User: The target is a YjjG family noncanonical pyrimidine nucleotidase from Clostridioides.

Target sequence: MNLDVDSETLSKMYLNFLGECTFLIPGAIDILPYLKEKYTIVIITNGIYEVQKKRLENSRIKGYIDGIVVSEELKISKPNPEIFKYALKKFNCHDKSSALMVGDSLTSDILGGINSGIDTCWLNSNNNINYTNHIPTYEINTLLELNKLL

Starting minibinder sequence: RIIFINVYKKPGDLNISEIKELMELMAKKIEEVFPSPEDQFELFEIFLDPFQSDGLITAEVADAFIKLYKEYLEEKKQ

The predicted pose of the binder on its target:
């Protein structure tokens, strides 16, 4: 007998799996205390609210994160500037020049930051070539480089 | 000042030790629902399909998950 599991049960188990994947990008645990001294730290993600909430709750970094903004909750996703506008307002940041988007996706993170008029930092861990016209303000290979940049 | 940042690894970037740790967490969840090792293995494979089709993991990472899960199930028989 093959598994007789309905689609709702499979979807729920899949989401639980995603929420358990809390492994950190190299340098994250080291840079977050430094950033916390200088910044309000917000996660902005094109994901599912339940997954992102569970991931943060299970994570070693929970104490450094001031908030999370999730596309599913807003029905607005990166690179749409409205999700950044919402986040800036929610965390009382009225000066765009004091905001920075750090991300690995040129088409969501960097473009979203550009569309929003904030500085951007492309985390290019794999030394990829930028074939887009989305030009980040900064480019780094490791998160620890933020210590020298910021 | 505000910084927007994501710090989590993608499942496709996990090393073998991290794959093993995540596999063991999945195994515990599967065991709560299905007592049969044959059913557990089938469900585990079903879980990996959307990660691979969505491009979140490579075939090599998927194979590592499968190999480690088979070893886990063999160890539990003892």
């Amino acid at each position: 007998m093959n598994l007789d599991v309905d689609s709702e049960t499979l979807s729920k188990m899949y989401l639980n799996f995603l929420g358990e994947c809390t492994f950190l990008i190299p340098g994250a645990i080291d840079i977050l205390p430094y950033l916390k001294e200088k910044y309000t730290i917000v996660i902005i993600t094109n994901g599912i609210y339940e997954v992102q909430k569970k991931r943060l709750e299970n994570s070693r970094i929970k104490g450094y994160i001031d908030g999370i903004v999730v596309s599913e909750e807003l029905k607005i996703s990166k690179p749409n500037p409205e999700i950044f506008k919402y986040a800036l307002k929610k965390f009382n940041c009225h000066d765009k020049s004091s905001a920075l988007m750090v991300g690995d996706s040129l088409t969501s993170d960097i473009l979203g930051g550009i569309n929003s008029g904030i500085d951007t930092c492309w985390l290019n861990s794999n030394n990829n070539i930028n074939y887009t016209n989305h030009i980040p303000t900064y480019e780094i290979n490791t998160l620890l480089e933020l210590n020298k940049l910021l | 000042r505000i910084i927007f940042i994501n710090v989590y690894k993608k499942p496709g970037d996990l090393n073998i030790s991290e794959i093993k740790e995540l596999m063991e967490l999945m195994a515990k969840k599967i065991e709560e629902v299905f007592p049969s090792p044959e059913d557990q293995f089938e469900l585990f494979e079903i879980f990996l399909d959307p990660f691979q089709s969505d491009g979140l993991i490579t075939a090599e990472v998927a194979d590592a998950f499968i190999k480690l899960y088979k070893e886990y199930l063999e160890e539990k028989k003892q």

Advisor: All structures and binding effects here are computed predictions, with no experiment behind them.

User: Binder R1, just ahead of the binder's strand, touches target Y39 and S98 and has a backbone hydrogen bond to T40. What does R1→G do?

Advisor: The predicted effect is neutral, so the starting sequence remains the working design. Glycine keeps the backbone bond but loses Y39 and S98, and binder I3 loses target I41, L100 and V102. The arginine side chain seems dispensable.

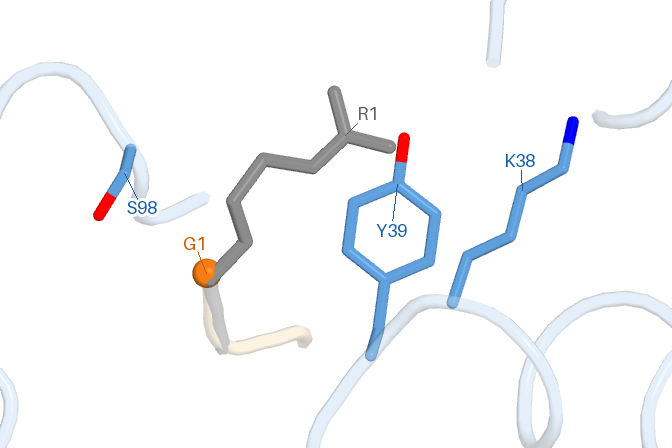
R1→G near target K38, Y39 and S98, with the old side chain gray, the new one orange and target residues blue. Only one of the repeated predictions is pictured each time, with dashes for its possible hydrogen bonds; only those that persist from model to model count as bonds in the text.

User: And R1→M at the same spot?

Advisor: Predicted binding hardly changes. Methionine retains the arginine's contacts, while I3 loses the same partners as before. A positive charge appears unnecessary here.

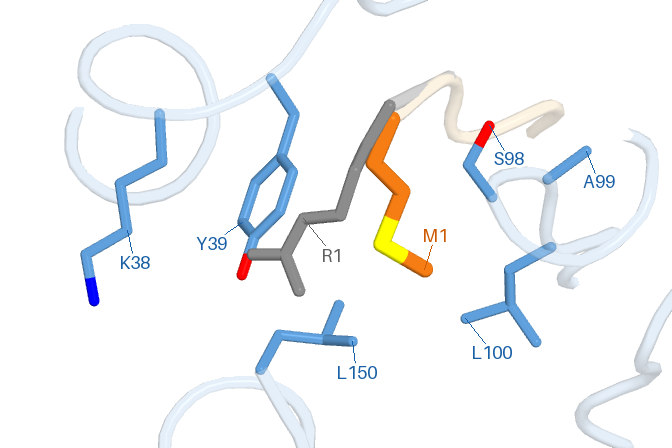
R1→M with target Y39, S98, L100 and their neighbors.

User: Binder M26, in the first helix, rests against target F17. What about M26→L?

Advisor: This design is predicted to bind about as well. Leucine also reaches F17, and either hydrophobic side chain probably serves against that ring.

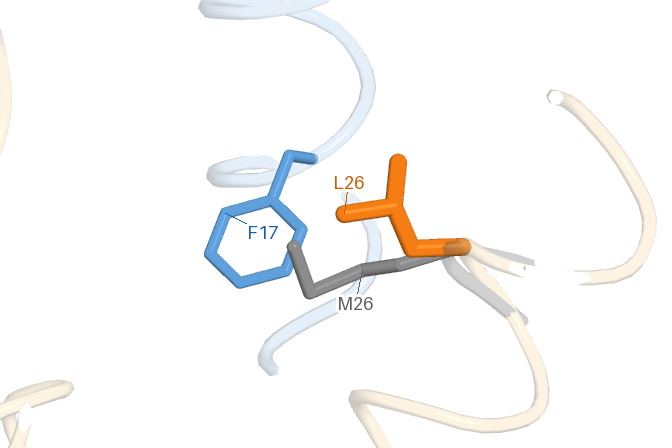
M26→L beside target F17.

User: Binder E42, in the second helix, only grazes target N2. How does E42→R fare?

Advisor: The charge reversal has little predicted effect. Arginine lies against target L3, but that contact near the end of the chain apparently adds little.

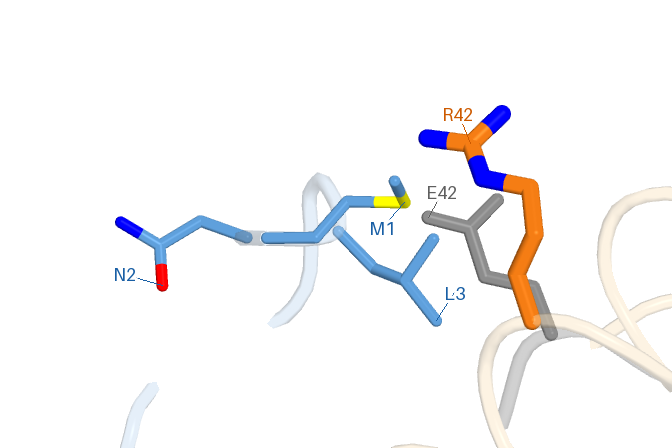
E42→R near target M1, N2 and L3.

User: Binder E21, in the first helix, touches F23 in a target loop. What follows from E21→K?

Advisor: The predicted effect is again neutral. Lysine still touches F23, and binder Y8 loses target I61. The contact may rely on the side chain's carbon stem, which either charge supplies.

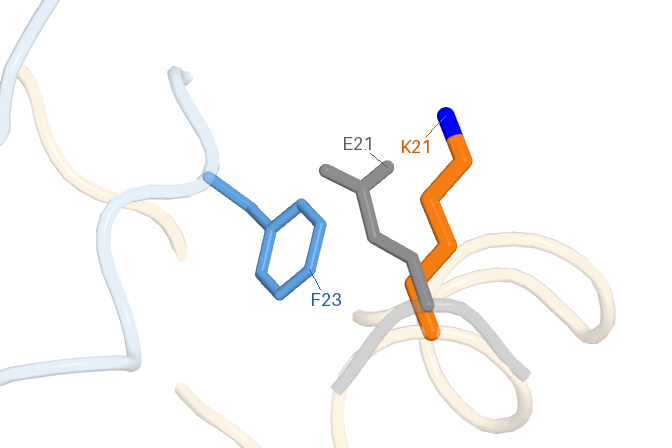
E21→K beside target F23.

User: Binder F4, on the strand, sits among target V42, I44, F84, A87, L88, M101 and I118, with backbone bonds to L100 and V102. What does F4→K do?

Advisor: It is predicted to impair binding and is not kept. Lysine holds the backbone bonds and adds a hydrogen bond to the backbone of F84, but loses V42 and A87. That bond probably cannot repay the cost of burying a charge in a hydrophobic pocket.

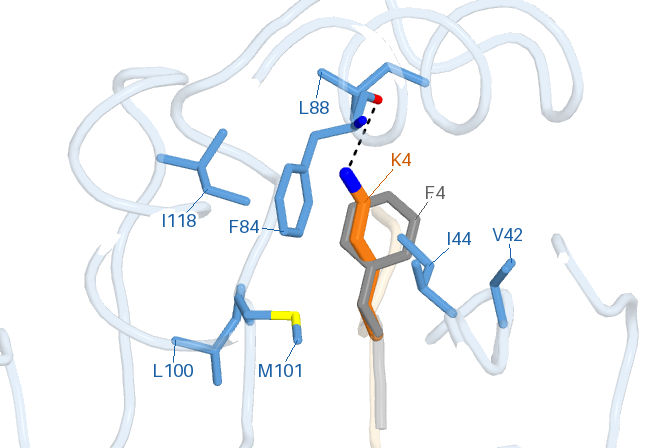
F4→K among target V42, I44, F84, L88, M101 and I118.

User: Binder P50, in the second helix, contacts target Y14. What about P50→M?

Advisor: The predicted effect is strongly positive, and this becomes the working design. Methionine stays against Y14, and its backbone now hydrogen-bonds to that tyrosine. Proline lacks an amide hydrogen and tends to distort helices, so removing it may matter as much as adding methionine.

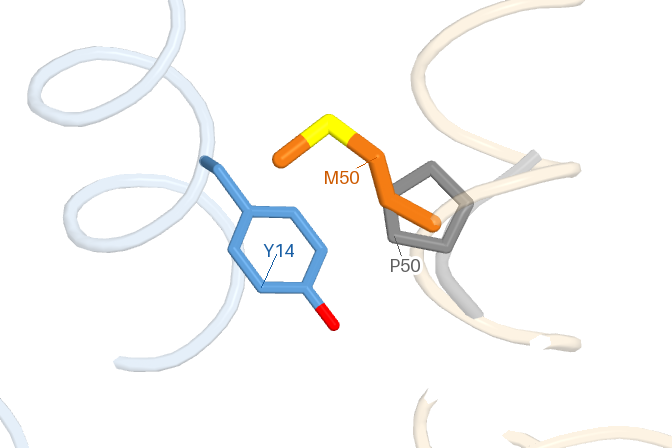
P50→M beside target Y14.

User: Next door, binder F51 touches target Y14 and L18 in the working design. How does F51→W do?

Advisor: The predicted effect is negative, so F51 stays. Tryptophan keeps those partners and adds target F17, as does binder I30, but the M50 backbone bond to Y14 disappears. The larger ring may shift the helix enough to break it.

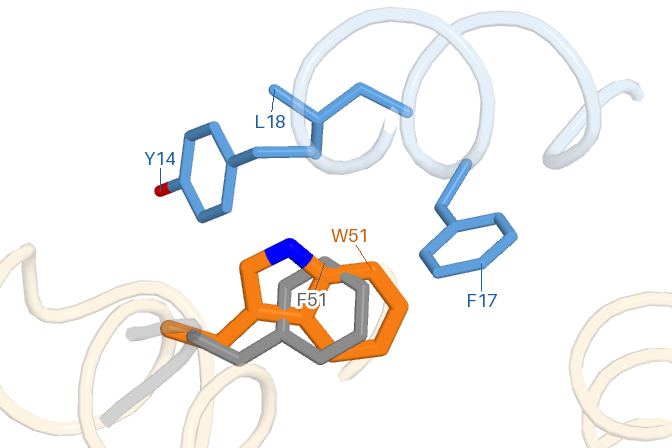
F51→W with target Y14, F17 and L18.

User: Binder K29, in the first helix, lies against target F17. What happens with K29→A?

Advisor: This edit is predicted to improve binding and joins P50→M in the working design. Alanine still touches F17, and binder L25 now reaches target F17 and E20. A small residue that favors helices may let this helix settle closer than lysine allows.

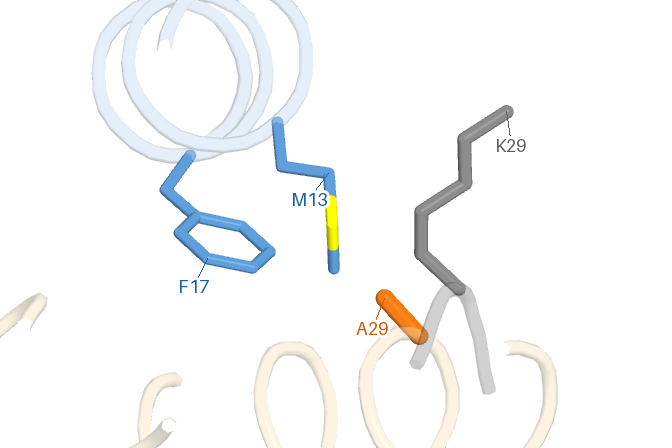
K29→A near target M13 and F17.

User: With binder L25 now on target F17 and E20, what does L25→F do?

Advisor: Predicted binding stays level, and leucine remains. Phenylalanine meets the same residues, while the backbone of binder K9 gains a hydrogen bond to target R55. The ring seems to fit without offering an advantage.

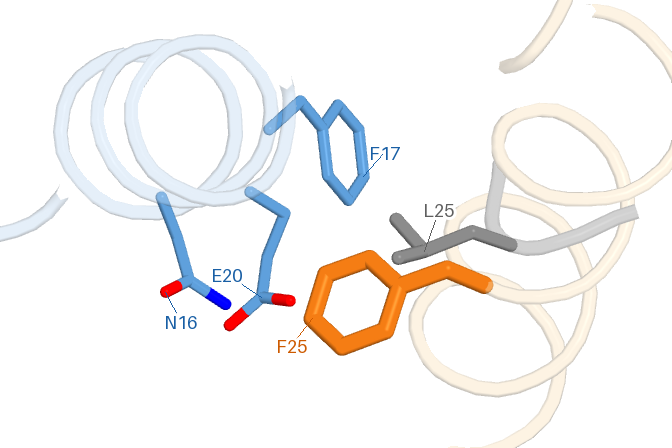
L25→F near target N16, F17 and E20.

User: Binder N6, just after the strand, brushes target I25 and V102. What about N6→D?

Advisor: The prediction is essentially unchanged. Aspartate touches target I43, while binder V7 loses target L32 and I61. The loop seems to tolerate this small rearrangement.

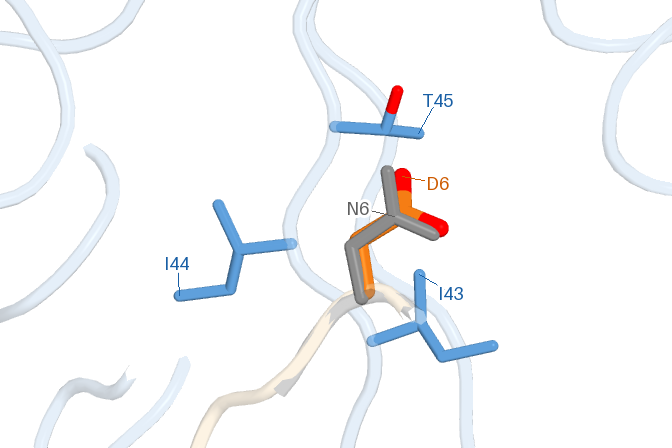
N6→D near target I43, I44 and T45.

User: Binder I2, on the strand, contacts target T40, V42, F91, C93 and A99, with backbone bonds to S98 and L100. How does I2→V fare?

Advisor: Its predicted effect is neutral. Valine keeps V42, C93 and the backbone bonds, giving up the other contacts. Being hydrophobic and well suited to strands, it probably preserves what matters most.

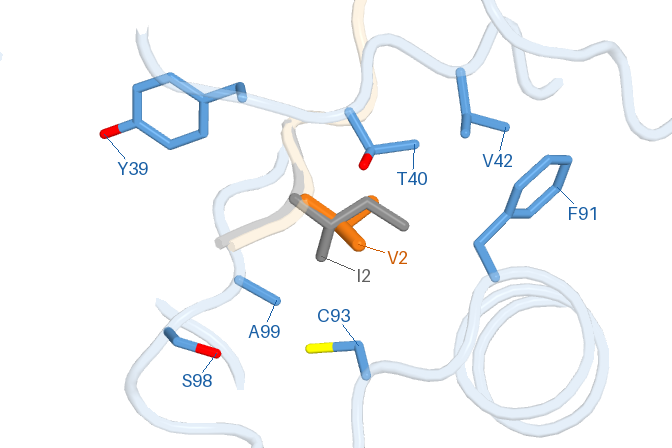
I2→V with target T40, V42, F91, C93 and A99.

User: Back in the hydrophobic pocket around binder F4, what does F4→L do?

Advisor: Binding is predicted to be about the same, and F4 stays. Leucine retains only V42, A87 and M101, plus the backbone bonds. Binder I5 gains a backbone bond to target I44, I2 trades F91 for L88, and I3 loses I41 and L100. Set beside lysine, this suggests that hydrophobic character matters more here than an aromatic ring.

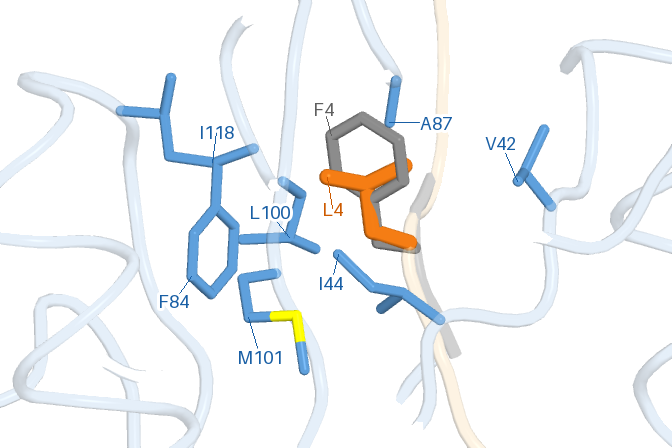
F4→L among target V42, I44, F84, A87, M101 and I118.

User: Binder R1 still lies on target Y39 and S98. What about R1→F?

Advisor: There is no appreciable predicted effect. Phenylalanine keeps those contacts and the T40 bond, while I3 again loses I41, L100 and V102. A ring beside Y39 seems to earn nothing extra.

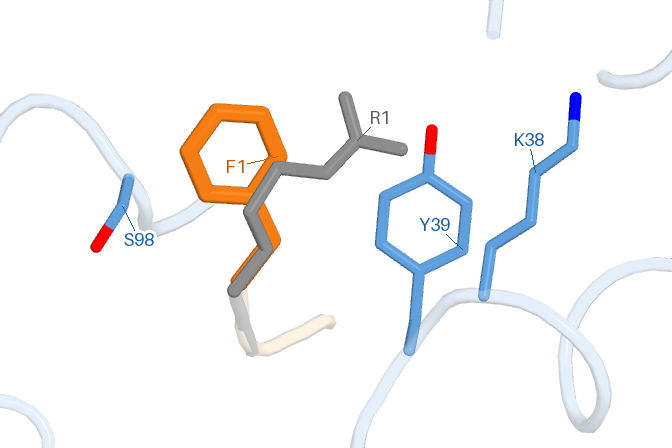
R1→F near target K38, Y39 and S98.

User: Binder E21 still touches target F23. What does E21→Q do?

Advisor: Removing the charge is predicted to be neutral. Glutamine maintains the F23 contact, which, as with lysine, suggests that charge matters little here.

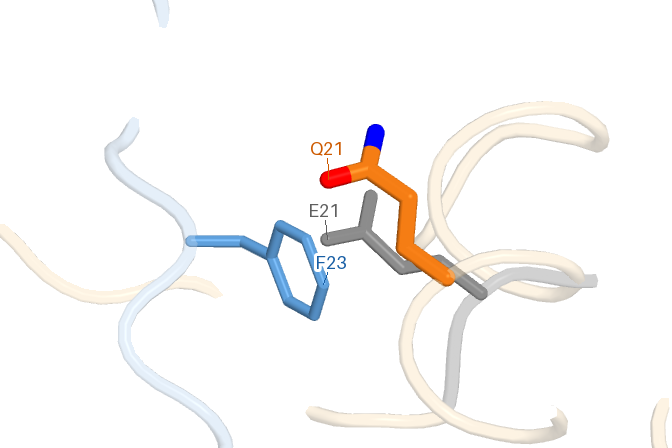
E21→Q beside target F23.

User: Returning to binder F51, against target Y14 and L18, how does F51→R fare?

Advisor: It is predicted to impair binding severely and is dropped. Arginine keeps Y14 and hydrogen-bonds to the backbone of F17, but loses L18. Binder L25 loses target F17 and E20, although binder L22 gains C21 and L43 gains M13. A charged group is probably a poor cover for this hydrophobic helix face.

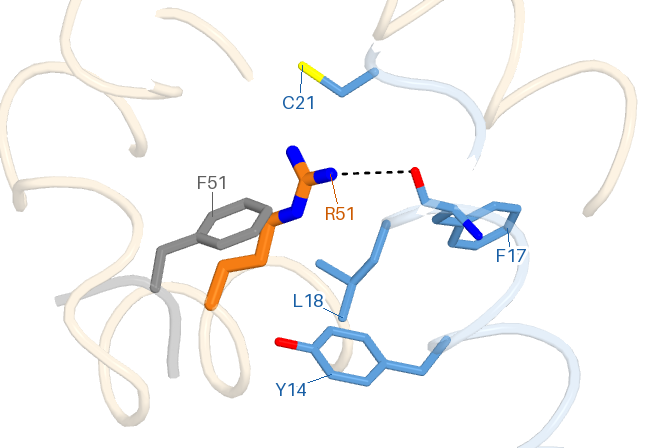
F51→R with target Y14, F17, L18 and C21.

User: Binder L22, in the first helix, touches only target F23 in the working design. What about L22→Y?

Advisor: The predicted effect is positive, so the working design now carries L22→Y+K29→A+P50→M. Tyrosine contacts target F17, C21 and F23 and hydrogen-bonds to the F17 backbone, though binder L25 loses F17. Its ring likely bridges the target's helix and loop, with the hydroxyl anchoring it.

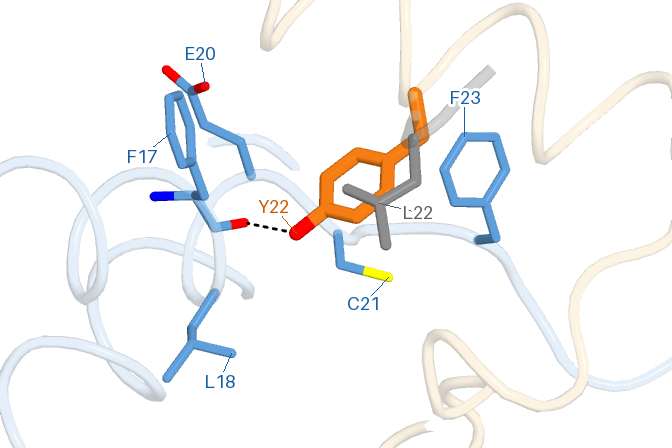
L22→Y among target F17, L18, E20, C21 and F23.

User: In this working design, binder R1 still meets target Y39, S98 and T40. What does R1→G do now?

Advisor: Once more, predicted binding barely moves, and R1 stays. Only its backbone bond to T40 survives, and I3 loses I41 and V102. The side chain still looks optional.

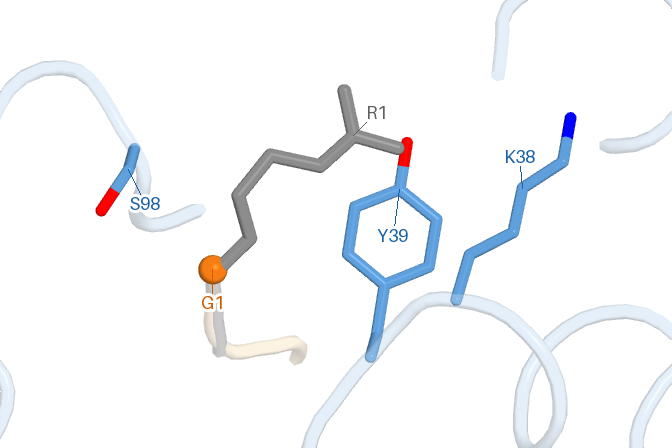
R1→G near target K38, Y39 and S98.

User: Binder F47, in the second helix, lies across target L10, M13, Y14 and F17. What happens with F47→K?

Advisor: The predicted effect is strongly negative, so F47 is retained. Lysine touches the same residues and adds a hydrogen bond to the L10 backbone. Binder I30 gains target F17, and L25 loses E20. The contacts alone do not explain the drop. Most likely, a flexible charged chain cannot replace a ring on this hydrophobic surface.

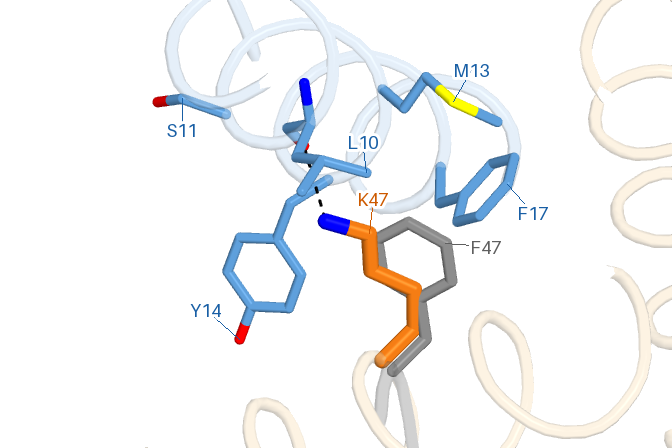
F47→K with target L10, S11, M13, Y14 and F17.

User: Which design comes out best overall?

Advisor: It is L22→Y+K29→A+P50→M, predicted to bind far better than the start, with a confidently modelled interface.

Final sequence: RIIFINVYKKPGDLNISEIKEYMELMAKAIEEVFPSPEDQFELFEIFLDMFQSDGLITAEVADAFIKLYKEYLEEKKQ

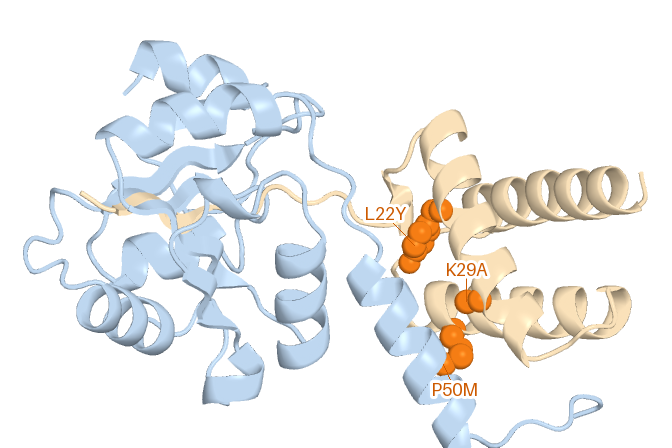
The final complex, with the target pale blue, the binder pale orange and side chains that differ from the start as orange spheres.

User: What does this target want from a binder?

Advisor: The predictions favor a binder strand, I2 to I5, that pairs through its backbone with target T40 and V42 on one side and S98, L100 and V102 on the other. Binder position 4 needs a hydrophobic side chain, with phenylalanine or leucine both serving, and position 2 accepts isoleucine or valine. The following loop, V7 to K9, lies along target T22 to P26, though those binder residues are untested.

The predicted gains all come around the target helix bearing L10, M13, Y14, F17 and L18. There the predictions favor phenylalanine at binder positions 47 and 51, methionine over proline at 50, a small alanine at 29, and tyrosine at 22 to span target F17 and F23. Positions 25 and 26 accept the hydrophobic alternatives tried, while 1, 6, 21 and 42 tolerate changes in charge.

They disfavor positive charges at binder positions 4, 47 and 51, even when these make a new hydrogen bond, and the extra bulk of tryptophan at 51. Matching a side chain's size and chemistry to the surface appears to matter more than adding contacts.